The target is a NUDIX family hydrolase from Alphaproteobacteria.

Target sequence: MSNVFSKAWSSVIKPMLFRPKRVQVAALCYRTTEDQKEVLMVTSRGTGRWILPKGWPIKGKDGGESALQEAWEEAGVQKGQVEGAPIGAFSYEKELKTGLPVPVETFVYSIANVELCDDYPEAHQRKRQWFSPQEAANRVREPELQALLRQL

Starting antibody Fv, numbered sequentially along each chain: VH: QVQLVQSGAEVKKPGSSVKVSCKASGGTSGNLIVHWVRQAPGQGLEWMGIIVAVLGEAYYNQRFKGRVTITADESTSTAYMELSSLRSEDTAVYYCARNLKGRLLFSGLAVWGQGTLVTVSS VL: DIVMTQTPLSLSVTPGQPASISCRSSQSLLRNGKSTFLHWYLQKPGQSPQLLIYEVSNRASGVPDRFSGSGSGTDFTLKISRVEAEDVGVYYCMQSFKTPLTFGQGTKLEIK

Here is the predicted structure of the unmutated complex.
């Protein structure tokens, strides 16, 4: 069953022919320090650009739970509370290994009451930093994400 | 170019359920994300909930306490709202609506369906 | 739930004259010094609501520049600089600051 044709169909040909939008979830982890709101950002492993912690939905978890898990893995968020429905979304195109672009839409979940730890899965692969919402917006490329951050 | 077309009017008895459909068509509408809003005769507007179809996730106004179920079928670009245990005060026009493209999910509702009158009477 | 209160509930205007509708929220809609969570709709007779103003002051596509919105915090205003016959209907404000989304009671605008 799973051979070269099956993998090519599922990973390349079918997405190209039907162009289904791929979905990710992102964690907007925030804190309030001295009456200033800050958002937690991480560097991407590929380009080193500042992004929100994000990833694919996890089997058995809803979008908020998946976003919180990614915040743990990528940014060391040990505790946090997902605040209901996504607050927004942004799109980007992800290039497959074959060079084909796949549209990805990423839904952003707000996470409050954040507690970090220093020993976490991707601590040695990514930098993390708190930014004001305005500074975070200046660091990202996606226009919809910029707009979302500026409205915080 | 984006349009939302809803199913036709319905007359229901108290205690029954109603399921209203909302088909998105026209243009390049993107992911199916649909709000539901109702309006009782001569009354204002009341938000019921939202479905984010690609995630399979719906979020509800707690006023309805589990009587509302919002679902979607991406293959037909159709969202559904089901309201159970109907009461006479559920008589209303039910609207589906979509948020402004490129803005927050809870920003302005830019596209509205034509509305579906549901009448609940004994 | 955030309660949205509109005033007046009914407004009768001579064509060509200005109109102003107030919307007040039971909680501040400020977040980080910004109030972008207030929107206005017009429901013309027999029609679905249509978006007029989003995020306090931005006109939706196709909305004439005689419509303007302003406000911050708890107090918001929709102004029509010169009312025309086509402006008849019920105007609603809506907050999107916190779920559930909530609307004002509506303001019916009639031509005198």
């Amino acid at each position: 069953m799973s051979n070269v044709f099956s993998k090519a169909w599922s990973s390349v040909i079918k997405p190209m022919l039907f162009r289904p939008k791929r979905v990710q979830v992102a964690a907007l982890c925030y804190r309030t320090t001295e009456d200033q709101k800050e958002v937690l950002m991480v560097t991407s492993r590929g380009t080193g650009r500042w992004i929100l912690p994000k990833g694919w939905p996890i089997k058995g978890k809803d979008g908020g739970e998946s976003a919180l898990q990614e915040a743990w893995e990528e940014a060391g968020v040990q505790k946090g509370q997902v605040e209901g429905a996504p607050i927004g979304a942004f799109s980007y195109e992800k290039e497959l290994k074959t060079g084909l672009p796949v549209p990805v839409e990423t839904f952003v979940y707000s996470i409050a009451n954040v507690e970090l730890c220093d020993d976490y899965p991707e601590a040695h692969q990514r930098k993390r930093q708190w930014f004001s919402p305005q500074e975070a917006a200046n660091r990202v490329r996606e226009p919809e994400l910029q707009a979302l951050l500026r409205q915080l | 170019q984006v349009q939302l077309v809803q199913s036709g009017a319905e007359v229901k008895k108290p205690g029954s359920s109603v399921k209203v459909s909302c088909k998105a068509s026209g243009g390049t509408s993107g992911n199916l994300i649909v709000h539901w809003v109702r309006q009782a005769p001569g009354q204002g507007l009341e938000w019921m909930g939202i479905i984010v179809a690609v995630l399979g996730e719906a979020y509800y106004n707690q006023r309805f306490k589990g009587r509302v179920t919002i679902t979607a079928d991406e293959s037909t670009s159709t969202a559904y709202m089901e309201l159970s245990s109907l009461r006479s005060e559920d008589t209303a026009v039910y609207y589906c609506a979509r948020n402004l493209k490129g803005r927050l999910l809870f920003s302005g509702l830019a596209v509205w369906g034509q509305g579906t009158l549901v009448t609940v009477s004994s | 739930d955030i309660v949205m209160t509109q005033t007046p509930l009914s407004l009768s205007v001579t064509p060509g004259q200005p109109a102003s509708i107030s919307c007040r929220s039971s909680q501040s809609l400020l977040r980080n010094g910004k109030s972008t969570f207030l929107h206005w709709y017009l429901q013309k007779p027999g029609q679905s609501p249509q978006l007029l103003i989003y995020e306090v002051s931005n006109r939706a596509s196709g909305v004439p520049d005689r419509f303007s919105g302003s406000g911050s915090g708890t107090d918001f205003t929709l102004k029509i600089s010169r009312v025309e016959a086509e402006d008849v209907g019920v105007y609603y404000c809506m907050q999107s600051f916190k779920t559930p989304l909530t609307f004002g009671q509506g303001t019916k605008l009639e031509i005198k």

All structures and outcomes here are computed predictions, untested by experiment.

## Design 1

Heavy E57L and light N32P are made together. Heavy E57 hydrogen-bonds to target Y109 and the G63 backbone, close to the like-charged D62. Light N32 rests against target K37 and L152, hydrogen-bonding to the latter's backbone.

With both changes, the complex is predicted to form far less readily. No reliable binding arrangement emerges. Leucine cannot make side-chain hydrogen bonds and proline may distort its loop, so either could be responsible.

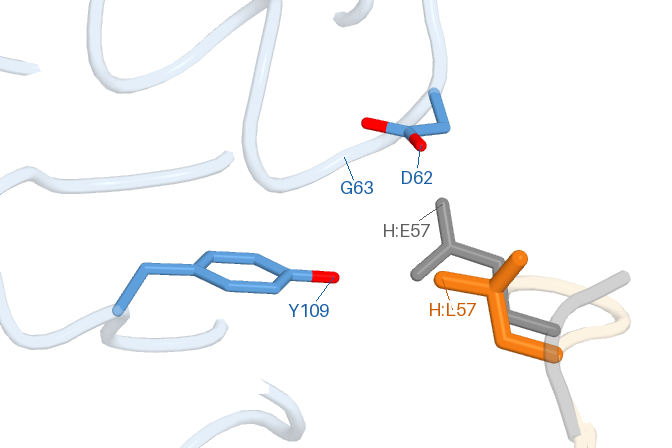
Heavy E57L near target D62, G63 and Y109, with the old side chain gray, the new one orange and target residues blue. These views use one predicted model apiece and draw its polar contacts as dashes; the description keeps to bonds found in a majority of the models.

## Design 2

Light T36L enlarges a CDR-L1 threonine that only grazes target Q151.

With leucine, the modelled binder holds the target about as firmly, so the starting sequence remains the incumbent. The new side chain lies more fully against Q151, but a hydrocarbon probably gains little from covering a polar residue.

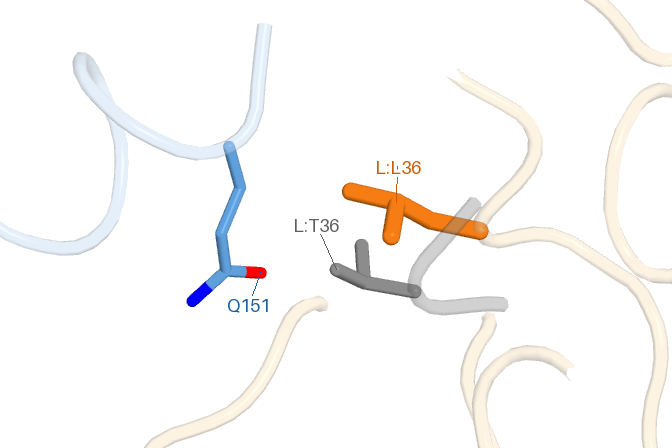
Light T36L beside target Q151.

## Design 3

Heavy L55V and heavy L104T shorten two leucines. L55, in CDR-H2, contacts target V23 and F107, while L104, in CDR-H3, contacts target L148 and Q151.

Owing to this pair, the predicted complex weakens greatly, and the binder cannot be placed with confidence. Shorter side chains may leave hydrophobic surface uncovered, though the two effects cannot be separated.

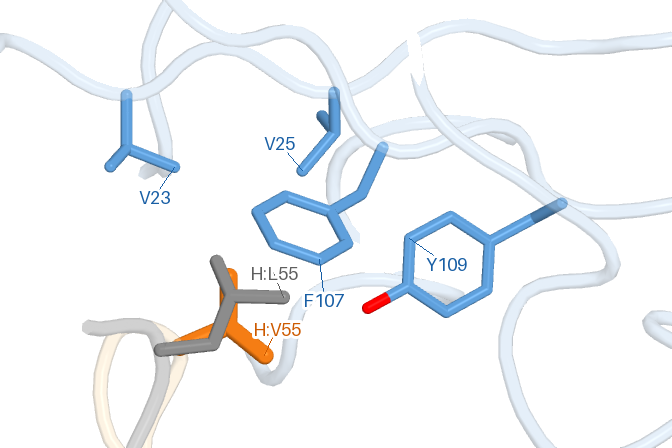
Heavy L55V with target V23, V25, F107 and Y109.

## Design 4

Heavy E57R reverses the charge of the CDR-H2 glutamate that sits near target D62 and hydrogen-bonds to G63 and Y109.

If the binder takes this change, the complex is expected to form far less readily. The model finds no dependable fit. Although arginine could attract D62, it is longer and donates hydrogen bonds where glutamate accepts them, so it probably cannot serve the same partners.

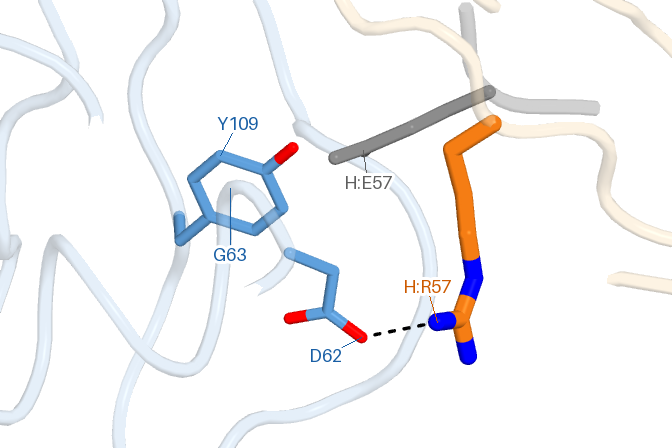
Heavy E57R with target D62, G63 and Y109.

## Design 5

Heavy N31S shortens a CDR-H1 residue that hydrogen-bonds to target E105.

With serine, the binder is predicted to hold the target more firmly, and this design becomes the incumbent. Heavy S31 bonds to E105 through both side chain and backbone, perhaps because the smaller residue lets the loop approach more closely. The gain comes despite the loss of a hydrogen bond from light K34 to the target R150 backbone.

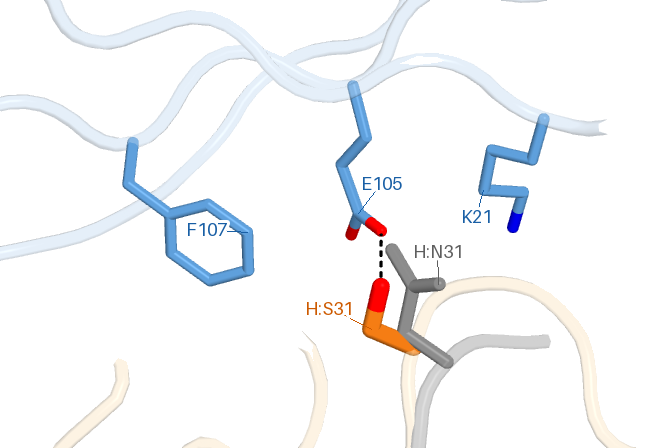
Heavy N31S with target K21, E105 and F107.

## Design 6

Heavy E57R returns, now alongside heavy S31. The incumbent's glutamate still bonds to target G63 and Y109 next to D62.

Owing to the arginine, the modelled complex again weakens sharply, with no trustworthy placement. The added bond in CDR-H1 apparently cannot offset the loss of this glutamate.

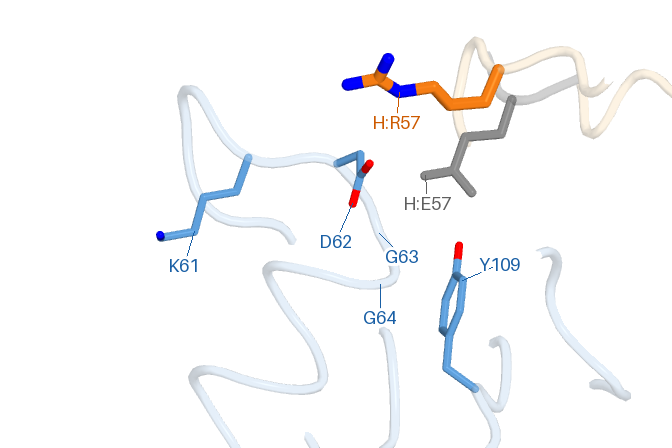
Heavy E57R with target K61, D62, G63, G64 and Y109.

## Design 7

Heavy Y59R replaces a CDR-H2 tyrosine that lies across target G84, A85 and P86.

With this change, the complex is predicted to assemble much less readily, and its geometry is uncertain. That loop of small, uncharged residues probably suits a flat ring better than a flexible, charged chain.

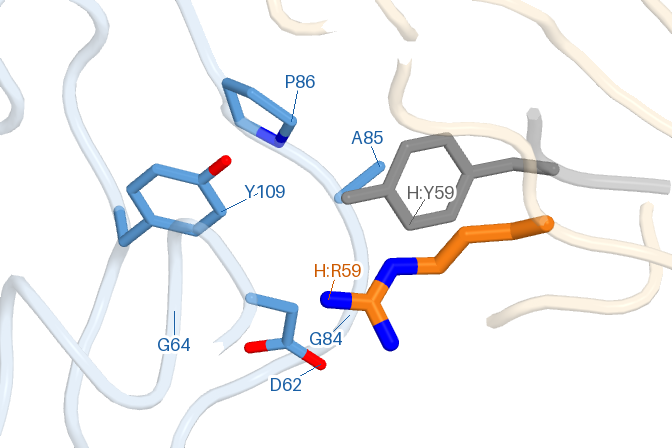
Heavy Y59R near target G84, A85, P86 and Y109.

## Design 8

Heavy V52D puts an acid in place of a CDR-H2 valine that touches target F107.

Carrying aspartate, the binder is expected to grip the target far less firmly. No convincing arrangement is found. The likely cost is stripping water from a carboxylate to bury it against a nonpolar ring.

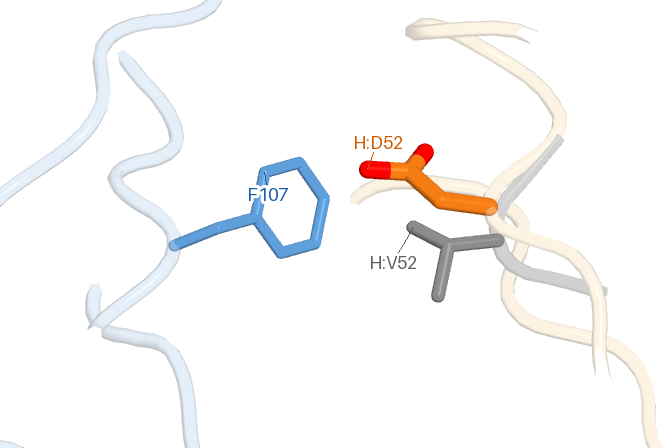
Heavy V52D beside target F107.

## Design 9

Light R31H changes a CDR-L1 arginine that leans on target L152 in the incumbent.

Owing to the histidine, the computed complex weakens greatly. Yet light H31 keeps the L152 contact and both touches and hydrogen-bonds to target K37. Heavy V52 and L105 also gain contacts with target P86 and I87, respectively. These contacts do not explain the loss.

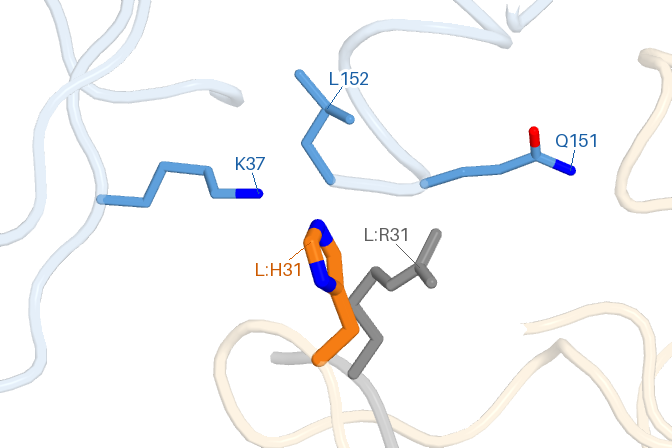
Light R31H with target K37, Q151 and L152.

## Design 10

Heavy S31Y is paired with heavy E57Q. The serine bonds to target E105 through side chain and backbone, and the glutamate to target G63 and Y109.

If the binder undergoes both changes, the complex is predicted to form far less readily. Heavy Y31 contacts target K21 and still bonds to E105, but no longer through its backbone. Heavy Q57 keeps the glutamate's hydrogen bonds and rests against target D62. Elsewhere, heavy Y59 gains a bond to target Y109, while heavy L105 loses its backbone bond with target I87. The lost backbone bonds suggest a shifted fit, which cannot be assigned to either change alone.

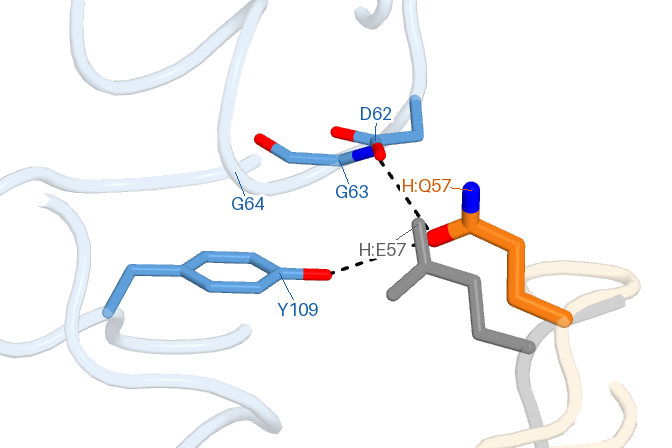
Heavy E57Q with target D62, G63, G64 and Y109.

## Design 11

Heavy G102N, in CDR-H3, accompanies light E55D, in CDR-L2. The glycine has no consistent contact with the target, and the glutamate only brushes target Q151.

With these changes, the modelled binder holds the target more firmly, and both join heavy N31S in the incumbent. Neither new residue touches the target consistently, so the contacts offer no explanation. An effect on loop shape is possible, from either change or both.

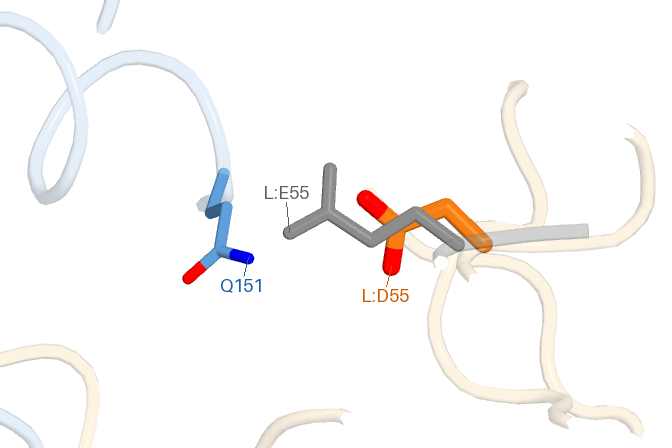
Light E55D near target Q151.

## Design 12

Heavy I33L moves the branch point of a CDR-H1 side chain that scarcely reaches target F107 in the incumbent.

Owing to this change, the predicted complex weakens. Leucine sits more fully against F107, heavy E57 gains contact with target D62, and heavy Y59 and R103 add hydrogen bonds to target Y109 and S91, respectively. The extra contacts leave the decline unexplained.

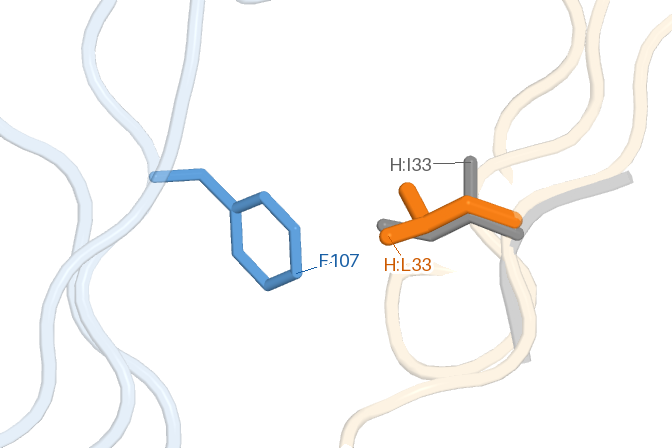
Heavy I33L beside target F107.

## Design 13

Heavy R103F replaces a CDR-H3 arginine that forms salt bridges with target E105 and E144. It also touches target A89 and shares a backbone hydrogen bond with it.

With phenylalanine here, the complex is expected to form more readily, making this the new incumbent. The backbone bond survives, and the ring settles against target E144, A147 and L148. Heavy L105 also gains contact with target F107, and light R31 with target Q151. Covering the helix's nonpolar surface plausibly repays more than salt bridges that must compete with water.

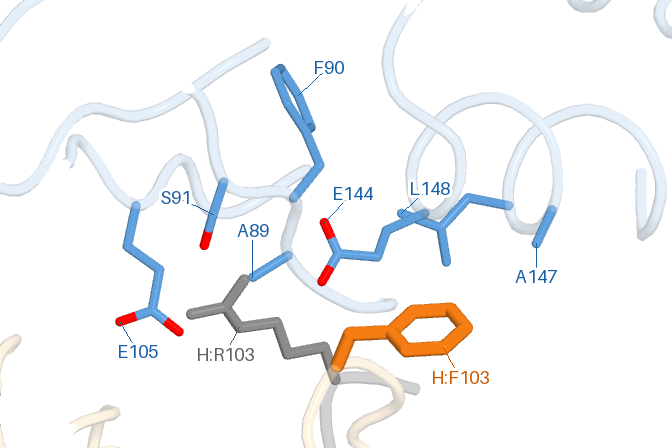
Heavy R103F with target A89, E105, E144, A147 and L148.

## Design 14

Heavy L55Y enlarges the CDR-H2 leucine, which in the incumbent contacts target F107.

With tyrosine, the binder is predicted to hold the target much less firmly. The ring reaches target V23, V25, P57 and G63 as well as F107, while light R31 loses contact with target Q151. Tyrosine may crowd the site or bury its hydroxyl without a partner. The earlier valine design also fits a preference for leucine, although it carries a second change.

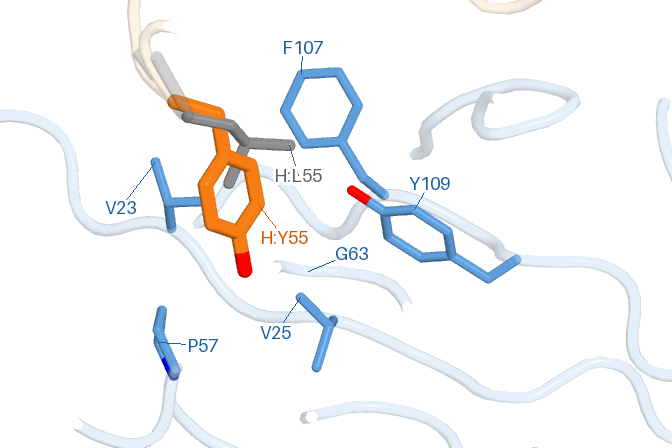
Heavy L55Y with target V23, V25, P57, G63 and F107.

## Design 15

Heavy F103Y adds a hydroxyl to the ring lying against target E144, A147 and L148.

After this change, the modelled complex stays about as stable as before, and the incumbent keeps phenylalanine. Tyrosine preserves those contacts and the backbone bond to target A89, though heavy L105 loses touch with target F107. The shared ring seems to be what matters.

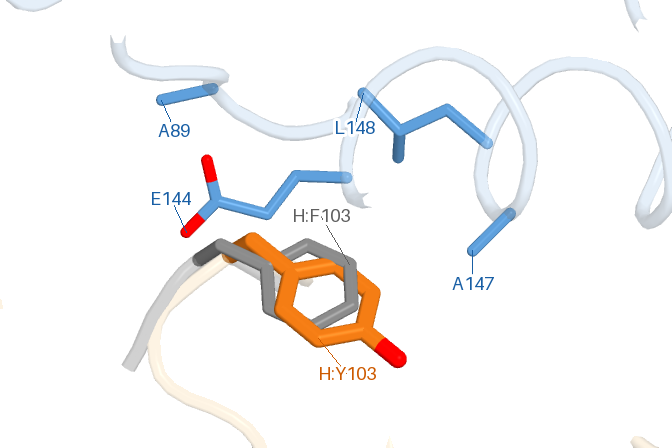
Heavy F103Y with target A89, E144, A147 and L148.

## What the predictions favor

The best overall is design 13, which carries heavy N31S, G102N and R103F with light E55D and is predicted to bind far better than the start.

Final sequence: VH: QVQLVQSGAEVKKPGSSVKVSCKASGGTSGSLIVHWVRQAPGQGLEWMGIIVAVLGEAYYNQRFKGRVTITADESTSTAYMELSSLRSEDTAVYYCARNLKNFLLFSGLAVWGQGTLVTVSS VL: DIVMTQTPLSLSVTPGQPASISCRSSQSLLRNGKSTFLHWYLQKPGQSPQLLIYDVSNRASGVPDRFSGSGSGTDFTLKISRVEAEDVGVYYCMQSFKTPLTFGQGTKLEIK

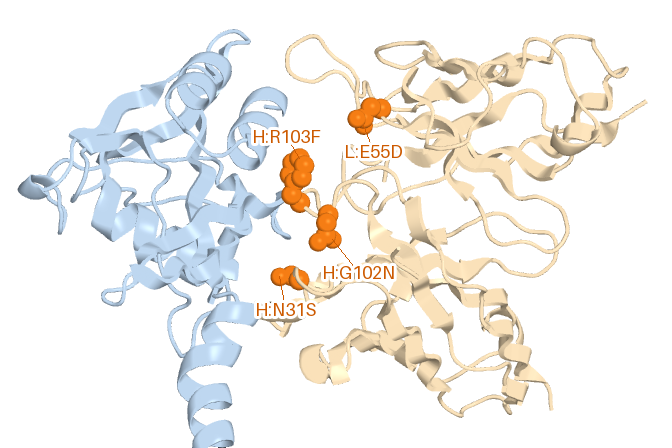
The whole final complex, with the target pale blue, the binder pale orange and side chains that differ from the start as orange spheres.

The predictions favor an interface carried mainly by the heavy chain. Aliphatic side chains at heavy V52, V54, L55 and L105 surround target F107, and the rings of heavy Y59 and F106 cover the target loop around A85. An aromatic residue at heavy 103, either phenylalanine or tyrosine, joins heavy L104 on the target helix bearing L148.

Hydrogen bonds frame this nonpolar core. The models prefer serine at heavy 31 for target E105 and glutamate at heavy 57 for target G63 and Y109, despite nearby D62. The backbones of heavy 103 and 105 pair with target A89 and I87. Light R31 and N32 hold the target's C-terminal end and are best retained, as is heavy I33.

The predictions argue against aspartate at heavy 52, arginine at heavy 57 or 59, tyrosine at heavy 55, leucine at heavy 33 and histidine at light 31, and against shortening heavy L55 and L104 together. Several disfavored designs add contacts, so a side chain's size and chemistry appear to matter more here than how much of the target it touches.